# An antibody Fv against the signal recognition particle 19 kDa protein

The surface this antibody covers is made of helices rich in lysine, arginine and glutamate, together with neighbouring loops and a short strand. It belongs to the signal recognition particle 19 kDa protein of a Thermoprotei archaeon. Every structure here is predicted, and every verdict on binding comes from assessing those models rather than from measurement.

The target sequence: MKGRDYLVIWPVYFDLNRSRSEGRKVAKKYAIPNPSLRDLVEAIKKLGLEHIVEENKYYPKFWWLYKGRVLVKKREPKSKLLKKIGEILRSSYELSGKRK

The starting Fv: VH: QVQLQQSDAELVKPGASVKISCKASGYNFTWYDMHWVKQKPEQGLEWIGYIDLYYGKTKYNEKFKGKATLTADKSSSTAYMQLNSLTSEDSAVYFCKMGVDLYWGQGTTLTVSS VL: DIVMTQSQKFMSTSLGNRVSVTCKASQNVLSVLAWFQQKPGQSPKTLIYSASLRQSGVPDRFTGSGSGTDFTLTINNVQSEDLAEYFCQQMRHLPLTFGGGTKLEIK

Predicted structure:
Amino acid sequence: MKGRDYLVIWPVYFDLNRSRSEGRKVAKKYAIPNPSLRDLVEAIKKLGLEHIVEENKYYPKFWWLYKGRVLVKKREPKSKLLKKIGEILRSSYELSGKRK
Amino acid sequence: QVQLQQSDAELVKPGASVKISCKASGYNFTWYDMHWVKQKPEQGLEWIGYIDLYYGKTKYNEKFKGKATLTADKSSSTAYMQLNSLTSEDSAVYFCKMGVDLYWGQGTTLTVSS
Amino acid sequence: DIVMTQSQKFMSTSLGNRVSVTCKASQNVLSVLAWFQQKPGQSPKTLIYSASLRQSGVPDRFTGSGSGTDFTLTINNVQSEDLAEYFCQQMRHLPLTFGGGTKLEIK
């Protein structure tokens, strides 16, 4: 069950500046501008999730914008996991960016 | 299988320093932060800090800045915590922990005695 | 610093009963909370992460619920090996902070 053991999570899933057809997979309220691989990894670490970081994978449609992805061990439906990640990304962005 | 093997119990005199080790196995060492936690007898748990093993940065609870220094050796998959200027208040069990909540080491008992 | 409060320091129950251990955060921690079990003389063991997900090897009788500020660890069909102290920990904000613990006794 190799492919079913891990969910592939790309930073573009949470990009406020992208449409769903361009790769965003969460509602805008769960998205942030210009999410990085590091932002994604930090959110996953806060959730305590088993994961693998693949730094040298490029998102095909926007290979110049999105380097890297995270494989997360599947313990819940992907849509539920993405909302949890998005909540953390949004919260962290608001705390760090509200002084700008 | 994930294992975090900590160094043996230490008995030291006040004013000394000690370096506690935590050897990790069963996973990619750099994928997770290593956290350290203090537990005094009959008291709660206190978070000391972490070391980010991929980027090398550290974060400390303000209470432990100057007391604890976190380092690691990636080649041996071993994290270290040095405790300086020891006093009886430093007598405790110290745990390393893989990530925020994944796996705990077995603990290292530190006794600071005159 | 986020204060994690476990208002019940001690709880007593009988085998087979259902017990709930509560944990309250002084600020919203989303679902970024874990529950640990520490048996006498042992290191802590993770039971629940992400508020509601069981760690590998944890029996189904342990369930976690809640989000935001109010969290509950529920132990169904309490067994003799559940004699332990239970701690919550929030991981949303540094410094990471633990609840004071709840000791479960079995009559």

Numbering runs sequentially along each chain rather than following an antibody scheme. Binder residues carry VH or VL, and all others are the target's. Each design is compared with its parent, the best design up to that point.

## Aromatic and serine contacts

Does VH W31->F, in CDR-H1, raise, lower or preserve binding? It is predicted to preserve it, and we keep the parent. The tryptophan rests against I52 and makes a backbone hydrogen bond to H51, whereas phenylalanine only grazes K45 and H51. Elsewhere, VL Y49 gains contact with G48. These particular tryptophan contacts seem dispensable.

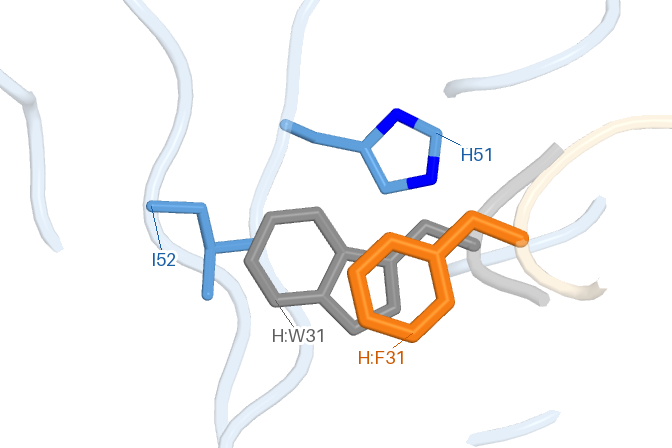
VH W31->F near H51 and I52, with the old side chain gray, the new one orange and target residues blue, as in every close-up. In every panel, a dashed line is a polar contact in that particular model; the text goes by what most predictions agree on, which may be fewer bonds.

Would you expect VH Y55->K, in CDR-H2, to destabilise the complex? Yes, it is likely much less stable. The tyrosine lies against R38, and the lysine design yields no reliable binding pose. Plausibly an aromatic ring suits the arginine's flat end, while another positive charge repels it.

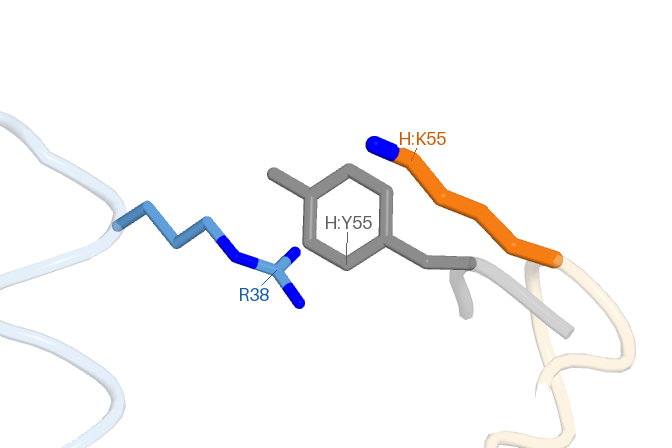
VH Y55->K beside R38, overlaid on the parent's pose.

What does VL S50->Y, in CDR-L2, do to binding? It severely impairs predicted binding. The serine hydrogen-bonds to K84, and with tyrosine the Fv cannot be placed with confidence. Both have a hydroxyl, but tyrosine holds it beyond a large ring, for which there may be no room.

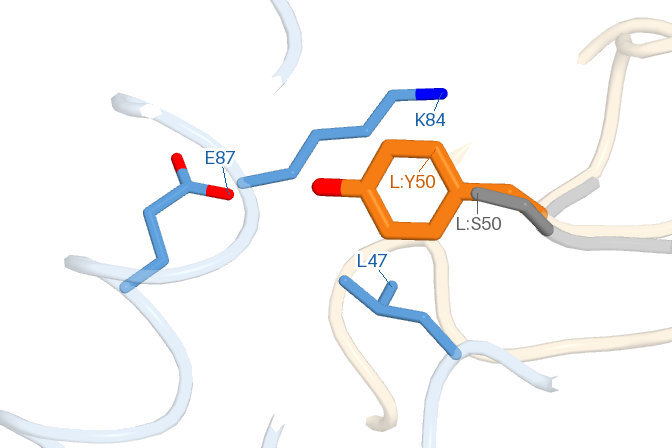
VL S50->Y with L47, K84 and E87, overlaid on the parent's pose.

If VL S56->E, also in CDR-L2, were the only change, would binding stay the same? No, it is predicted to fall sharply. The serine hydrogen-bonds to R75, so glutamate might seem a natural partner, yet no dependable pose emerges. The contacts do not explain this result.

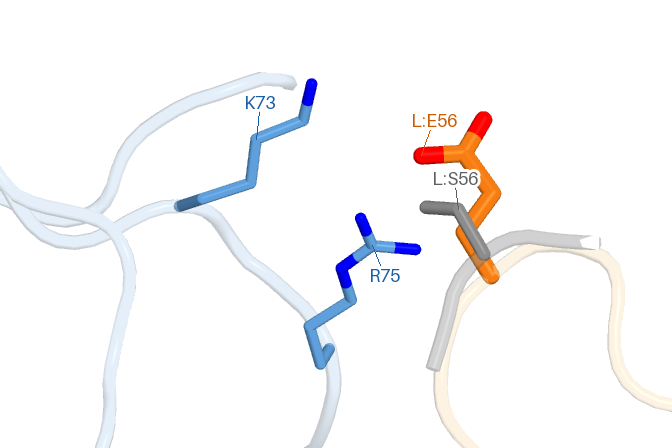
VL S56->E near K73 and R75, overlaid on the parent's pose.

## The charged helix face and its surroundings

Is binding raised, lowered or preserved by VH K57->R in CDR-H2? It is preserved in the prediction, so the parent stays. The lysine sits near the like-charged R38. Arginine adds a salt bridge to E42 but remains close to R38, which may limit the benefit.

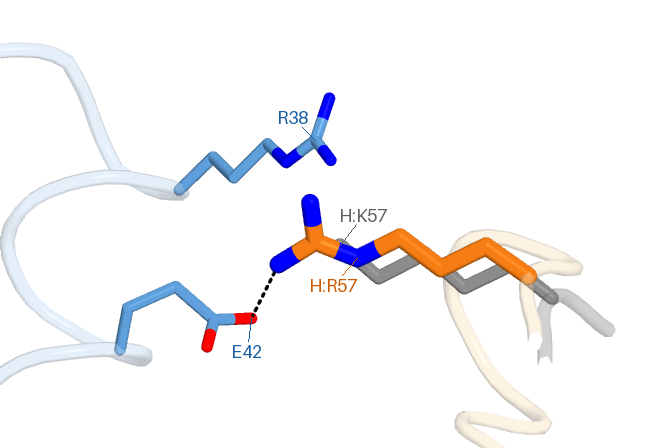
VH K57->R with R38 and E42.

Would VH Y32->R, VH K57->V and VL S50->Y together destabilise the complex? Yes, the modelled complex is greatly weakened, with no trustworthy pose. In the parent, VH Y32 of CDR-H1 lies against E50 and H51 and hydrogen-bonds to the H51 backbone, VH K57 is near R38, and VL S50 bonds to K84. Since VL S50->Y is damaging alone, we learn little about the other replacements.

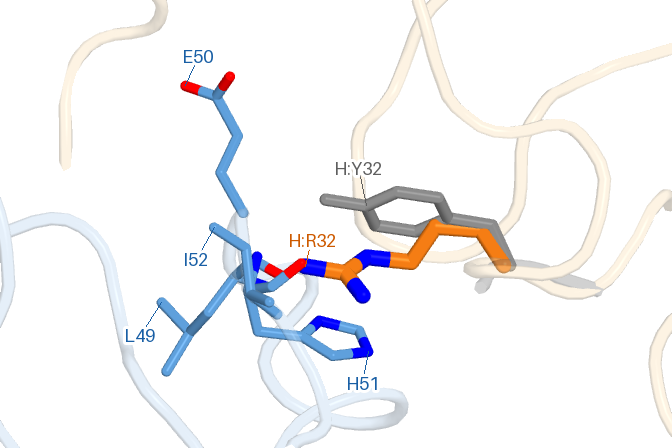
VH Y32->R with L49, E50, H51 and I52, overlaid on the parent's pose.

What happens when we combine VH D52->L in CDR-H2 with VL S50->G and VL L53->S in CDR-L2? Predicted binding is badly impaired, and the pose becomes uncertain. The aspartate forms salt bridges with R38 and K45, despite nearby E42, and leucine cannot supply these. We also remove the hydroxyl that bonds to K84 and the leucine that touches E76, so any of these changes could be responsible.

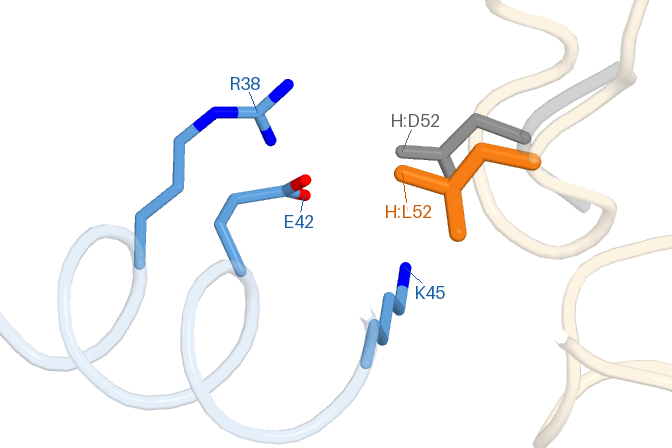
VH D52->L with R38, E42 and K45, overlaid on the parent's pose.

With VH K57->S, VH D101->N and VL V32->D, would binding remain the same? No, it is computed to drop steeply, leaving no settled pose. In the parent, VH K57 neighbours R38, VH D101 of CDR-H3 touches G48, and VL V32 of CDR-L1 nestles against K46 and I88. Putting a charge against isoleucine could be costly, although this design does not isolate that effect.

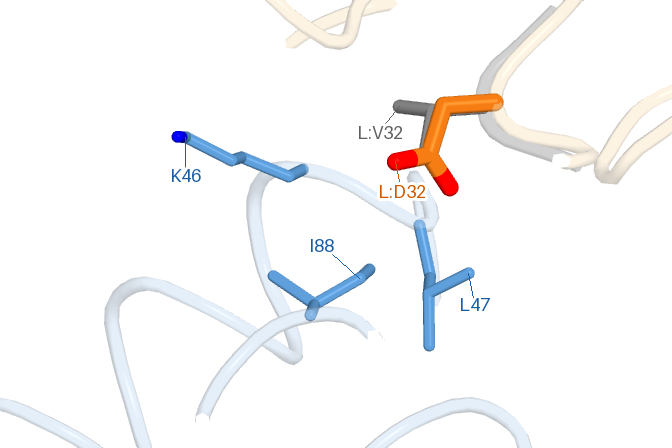
VL V32->D with K46, L47 and I88, overlaid on the parent's pose.

Does VH D33->Q, in CDR-H1, raise, lower or preserve binding? It lowers predicted binding greatly. The aspartate lies along K45 and forms a salt bridge with it, though close to E42. The glutamine design has no convincing pose. Perhaps a flexible, neutral amide gives up the charge pairing without offering enough packing in return.

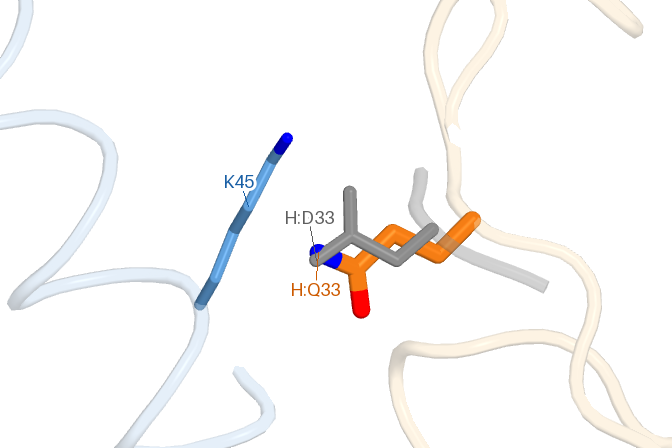
VH D33->Q beside K45.

## CDR-H3, CDR-L2 and their neighbours

Would you expect VH D101->E to destabilise the complex? No, the complex is likely stabilised, and this design becomes the parent. Aspartate simply touches G48. Glutamate, one methylene longer, forms a salt bridge with R75, and its backbone hydrogen-bonds to that of G48. The extra reach appears to outweigh its closeness to E50.

The surroundings adjust too. VH V100 now meets L49 and E50, and VL Y49 moves from L49 to G48. VH W31 loses its bond to H51, and VH Y32 its contact with E50.

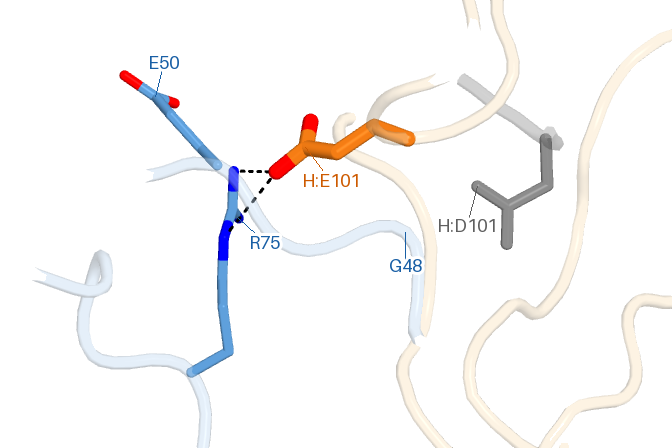
VH D101->E with G48, E50 and R75, the earlier binder overlaid on the new pose.

How do VH D52->H, VL V32->I and VL L53->F affect binding? Together they strongly impair it in the model, and no reliable pose is found. In this parent, VH D52 pairs with K45, VL V32 touches K46 and I88, and VL L53 lies against R75 and E76. Lost charge or added bulk could be the cause, and we cannot separate them.

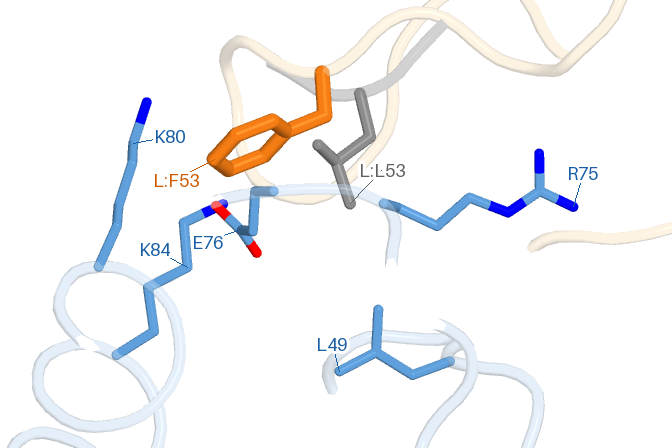
VL L53->F with L49, R75, E76, K80 and K84, overlaid on the parent's pose.

If VL S52->D, in CDR-L2, were the only difference from the parent, would binding stay the same? No, it is predicted to rise substantially, and we carry this replacement forward. Serine hardly reaches K80 and K84, whereas aspartate forms salt bridges with both. A carboxylate between lysines apparently more than repays the repulsion from nearby E76. Meanwhile, VH E101 gains contact with E50 and VH V100 leaves L49.

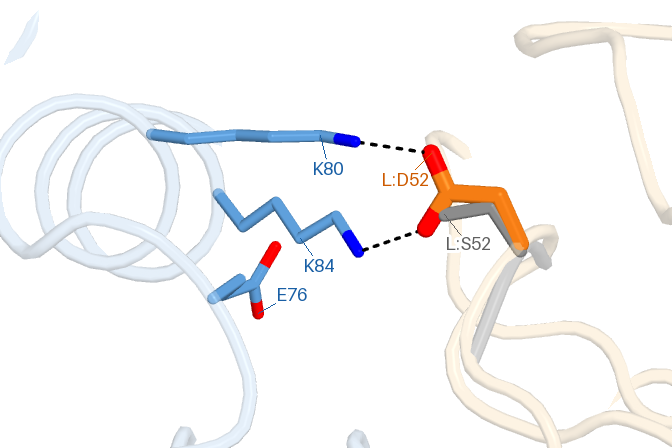
VL S52->D with E76, K80 and K84.

Do VH D33->V, VL S50->R and VL R92->T raise, lower or preserve binding? They lower predicted binding drastically, and the Fv has no clear placement. In the parent, VH D33 pairs with K45, and VL S50 touches L47 while bonding to K84. VL R92, in CDR-L3, bonds to S91 and S92 and, through its backbone, to the like-charged K46. A long cation beside K84 is one suspect, but the blame cannot be assigned.

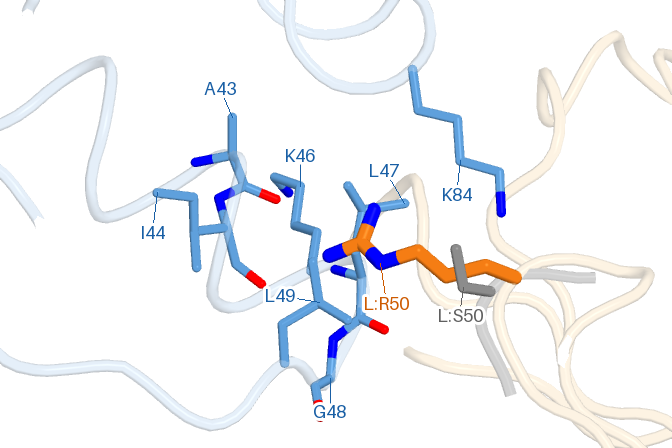
VL S50->R with A43, I44, K46, L47, G48, L49 and K84, overlaid on the parent's pose.

## The H1 and H3 loops and the light-chain contacts

Would VH W31->V destabilise the complex? Yes, it is likely less stable. Tryptophan rests on I52, while valine makes no lasting contact with the target, although VH V100 regains L49. Given that phenylalanine is tolerated in the starting design, valine may simply be too short in these surroundings.

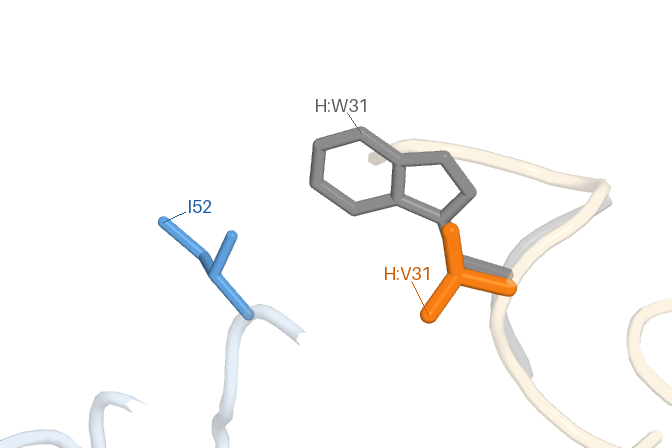
VH W31->V near I52.

What does VH E101->L do to binding? It markedly impairs predicted binding. Leucine touches G48 but loses glutamate's backbone bond there, its packing against E50 and its salt bridge to R75. CDR-H1 recovers some contacts, while VH V100, VL S31 and VL S50 lose others. Taken with the aspartate, this suggests the position benefits from both negative charge and reach.

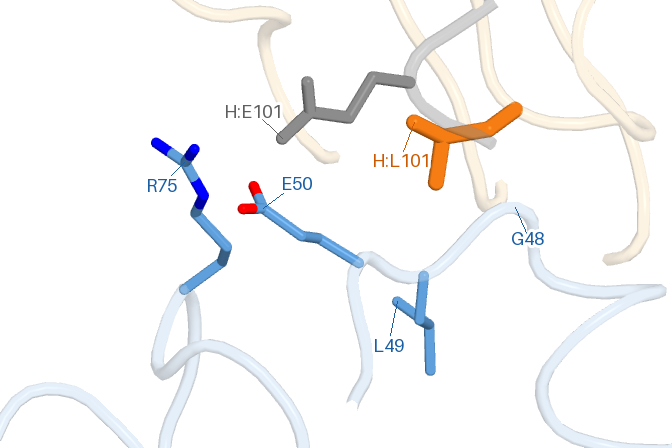
VH E101->L with G48, L49, E50 and R75.

With VL D52->Q alone, would binding remain the same? No, a large decrease is predicted. Glutamine hydrogen-bonds to E76 but gives up the salt bridges to K80 and K84. The pose shifts, separating VL S31 from K84, VL S50 from L47 and VL R92 from S92. Serine and glutamine are both polar, so aspartate's advantage probably lies in its charge.

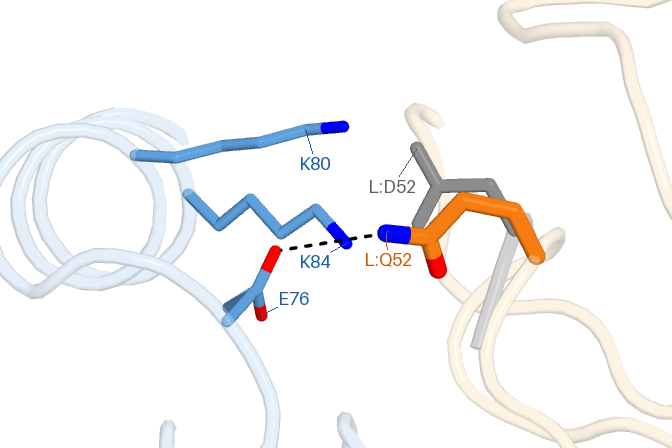
VL D52->Q with E76, K80 and K84.

Is binding raised, lowered or preserved by VL V32->Y? It is computed to be far lower. Valine fits against K46 and I88, and the tyrosine design gives no credible pose. The space between these helices may be too tight for a ring.

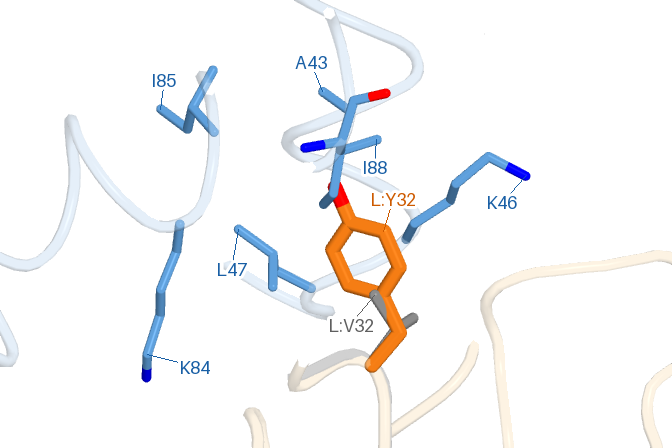
VL V32->Y with A43, K46, L47, K84, I85 and I88, overlaid on the parent's pose.

Would you expect VH W31->V, VH D33->Y and VL L94->D together to destabilise the complex? No, it is likely stabilised, and we keep all three. VH V31 gives up tryptophan's contact with I52, but touches H51 and makes a backbone hydrogen bond to K45. VH Y33 packs against K45 in place of the salt bridge. VL position 94, in CDR-L3, has no persistent target contact before or after.

Nearby, VH Y27 and VH Y32 gain contact with E50, and VH Y55 with E42, while VH E101 stops packing against E50 and VL Y49 loses a bond to R75. Because the valine is unfavourable alone, its effect evidently depends on its companions. Perhaps the smaller residue and the new ring let CDR-H1 settle differently, but no single replacement can take the credit.

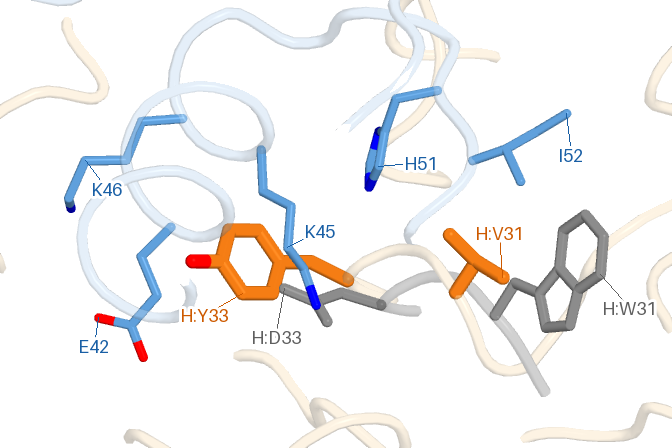
VH W31->V and VH D33->Y with E42, K45, K46, H51 and I52.

## The whole interface

This last design is the best overall, with a confidently modelled interface and predicted binding far above the start. It carries VH W31->V, VH D33->Y, VH D101->E, VL S52->D and VL L94->D.

Its sequence: VH: QVQLQQSDAELVKPGASVKISCKASGYNFTVYYMHWVKQKPEQGLEWIGYIDLYYGKTKYNEKFKGKATLTADKSSSTAYMQLNSLTSEDSAVYFCKMGVELYWGQGTTLTVSS VL: DIVMTQSQKFMSTSLGNRVSVTCKASQNVLSVLAWFQQKPGQSPKTLIYSADLRQSGVPDRFTGSGSGTDFTLTINNVQSEDLAEYFCQQMRHDPLTFGGGTKLEIK

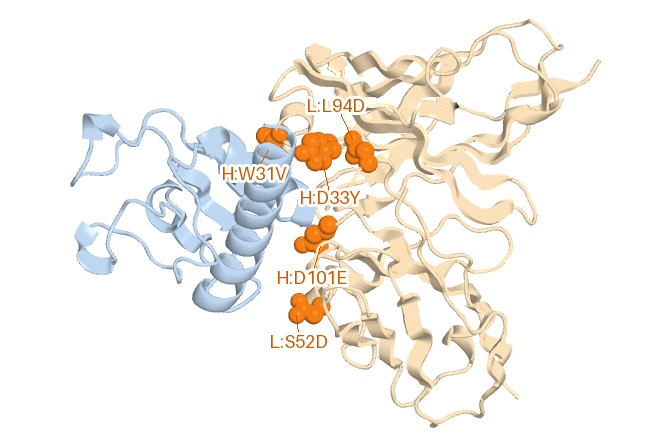
The final complex, with the target pale blue, the binder pale orange and side chains that differ from the start as orange spheres.

So what does this target want? The predictions most clearly favor well-placed carboxylates: aspartate at VL 52 for K80 and K84, and glutamate at VH 101 for R75. They favor keeping tyrosine at VH 55 against R38, and small residues at VL 32 against K46 and I88 and at VL 50 against L47 and K84. VH Y32 on E50 and H51, VH D52 on K45, VL L53 on R75 and E76, and VL R92 on S91 and S92 also carry the modelled interface, though none is tested alone. Valine at VH 31 and tyrosine at VH 33 are supported only together, alongside VL D94.

The predictions disfavor tyrosine at VL 32 or VL 50, lysine at VH 55, glutamine at VH 33, and neutral residues in place of VL D52 or VH E101. Nor do they reward acid everywhere, as glutamate at VL 56 shows. A charge seems to help where the loop can present it to a partner at a suitable distance.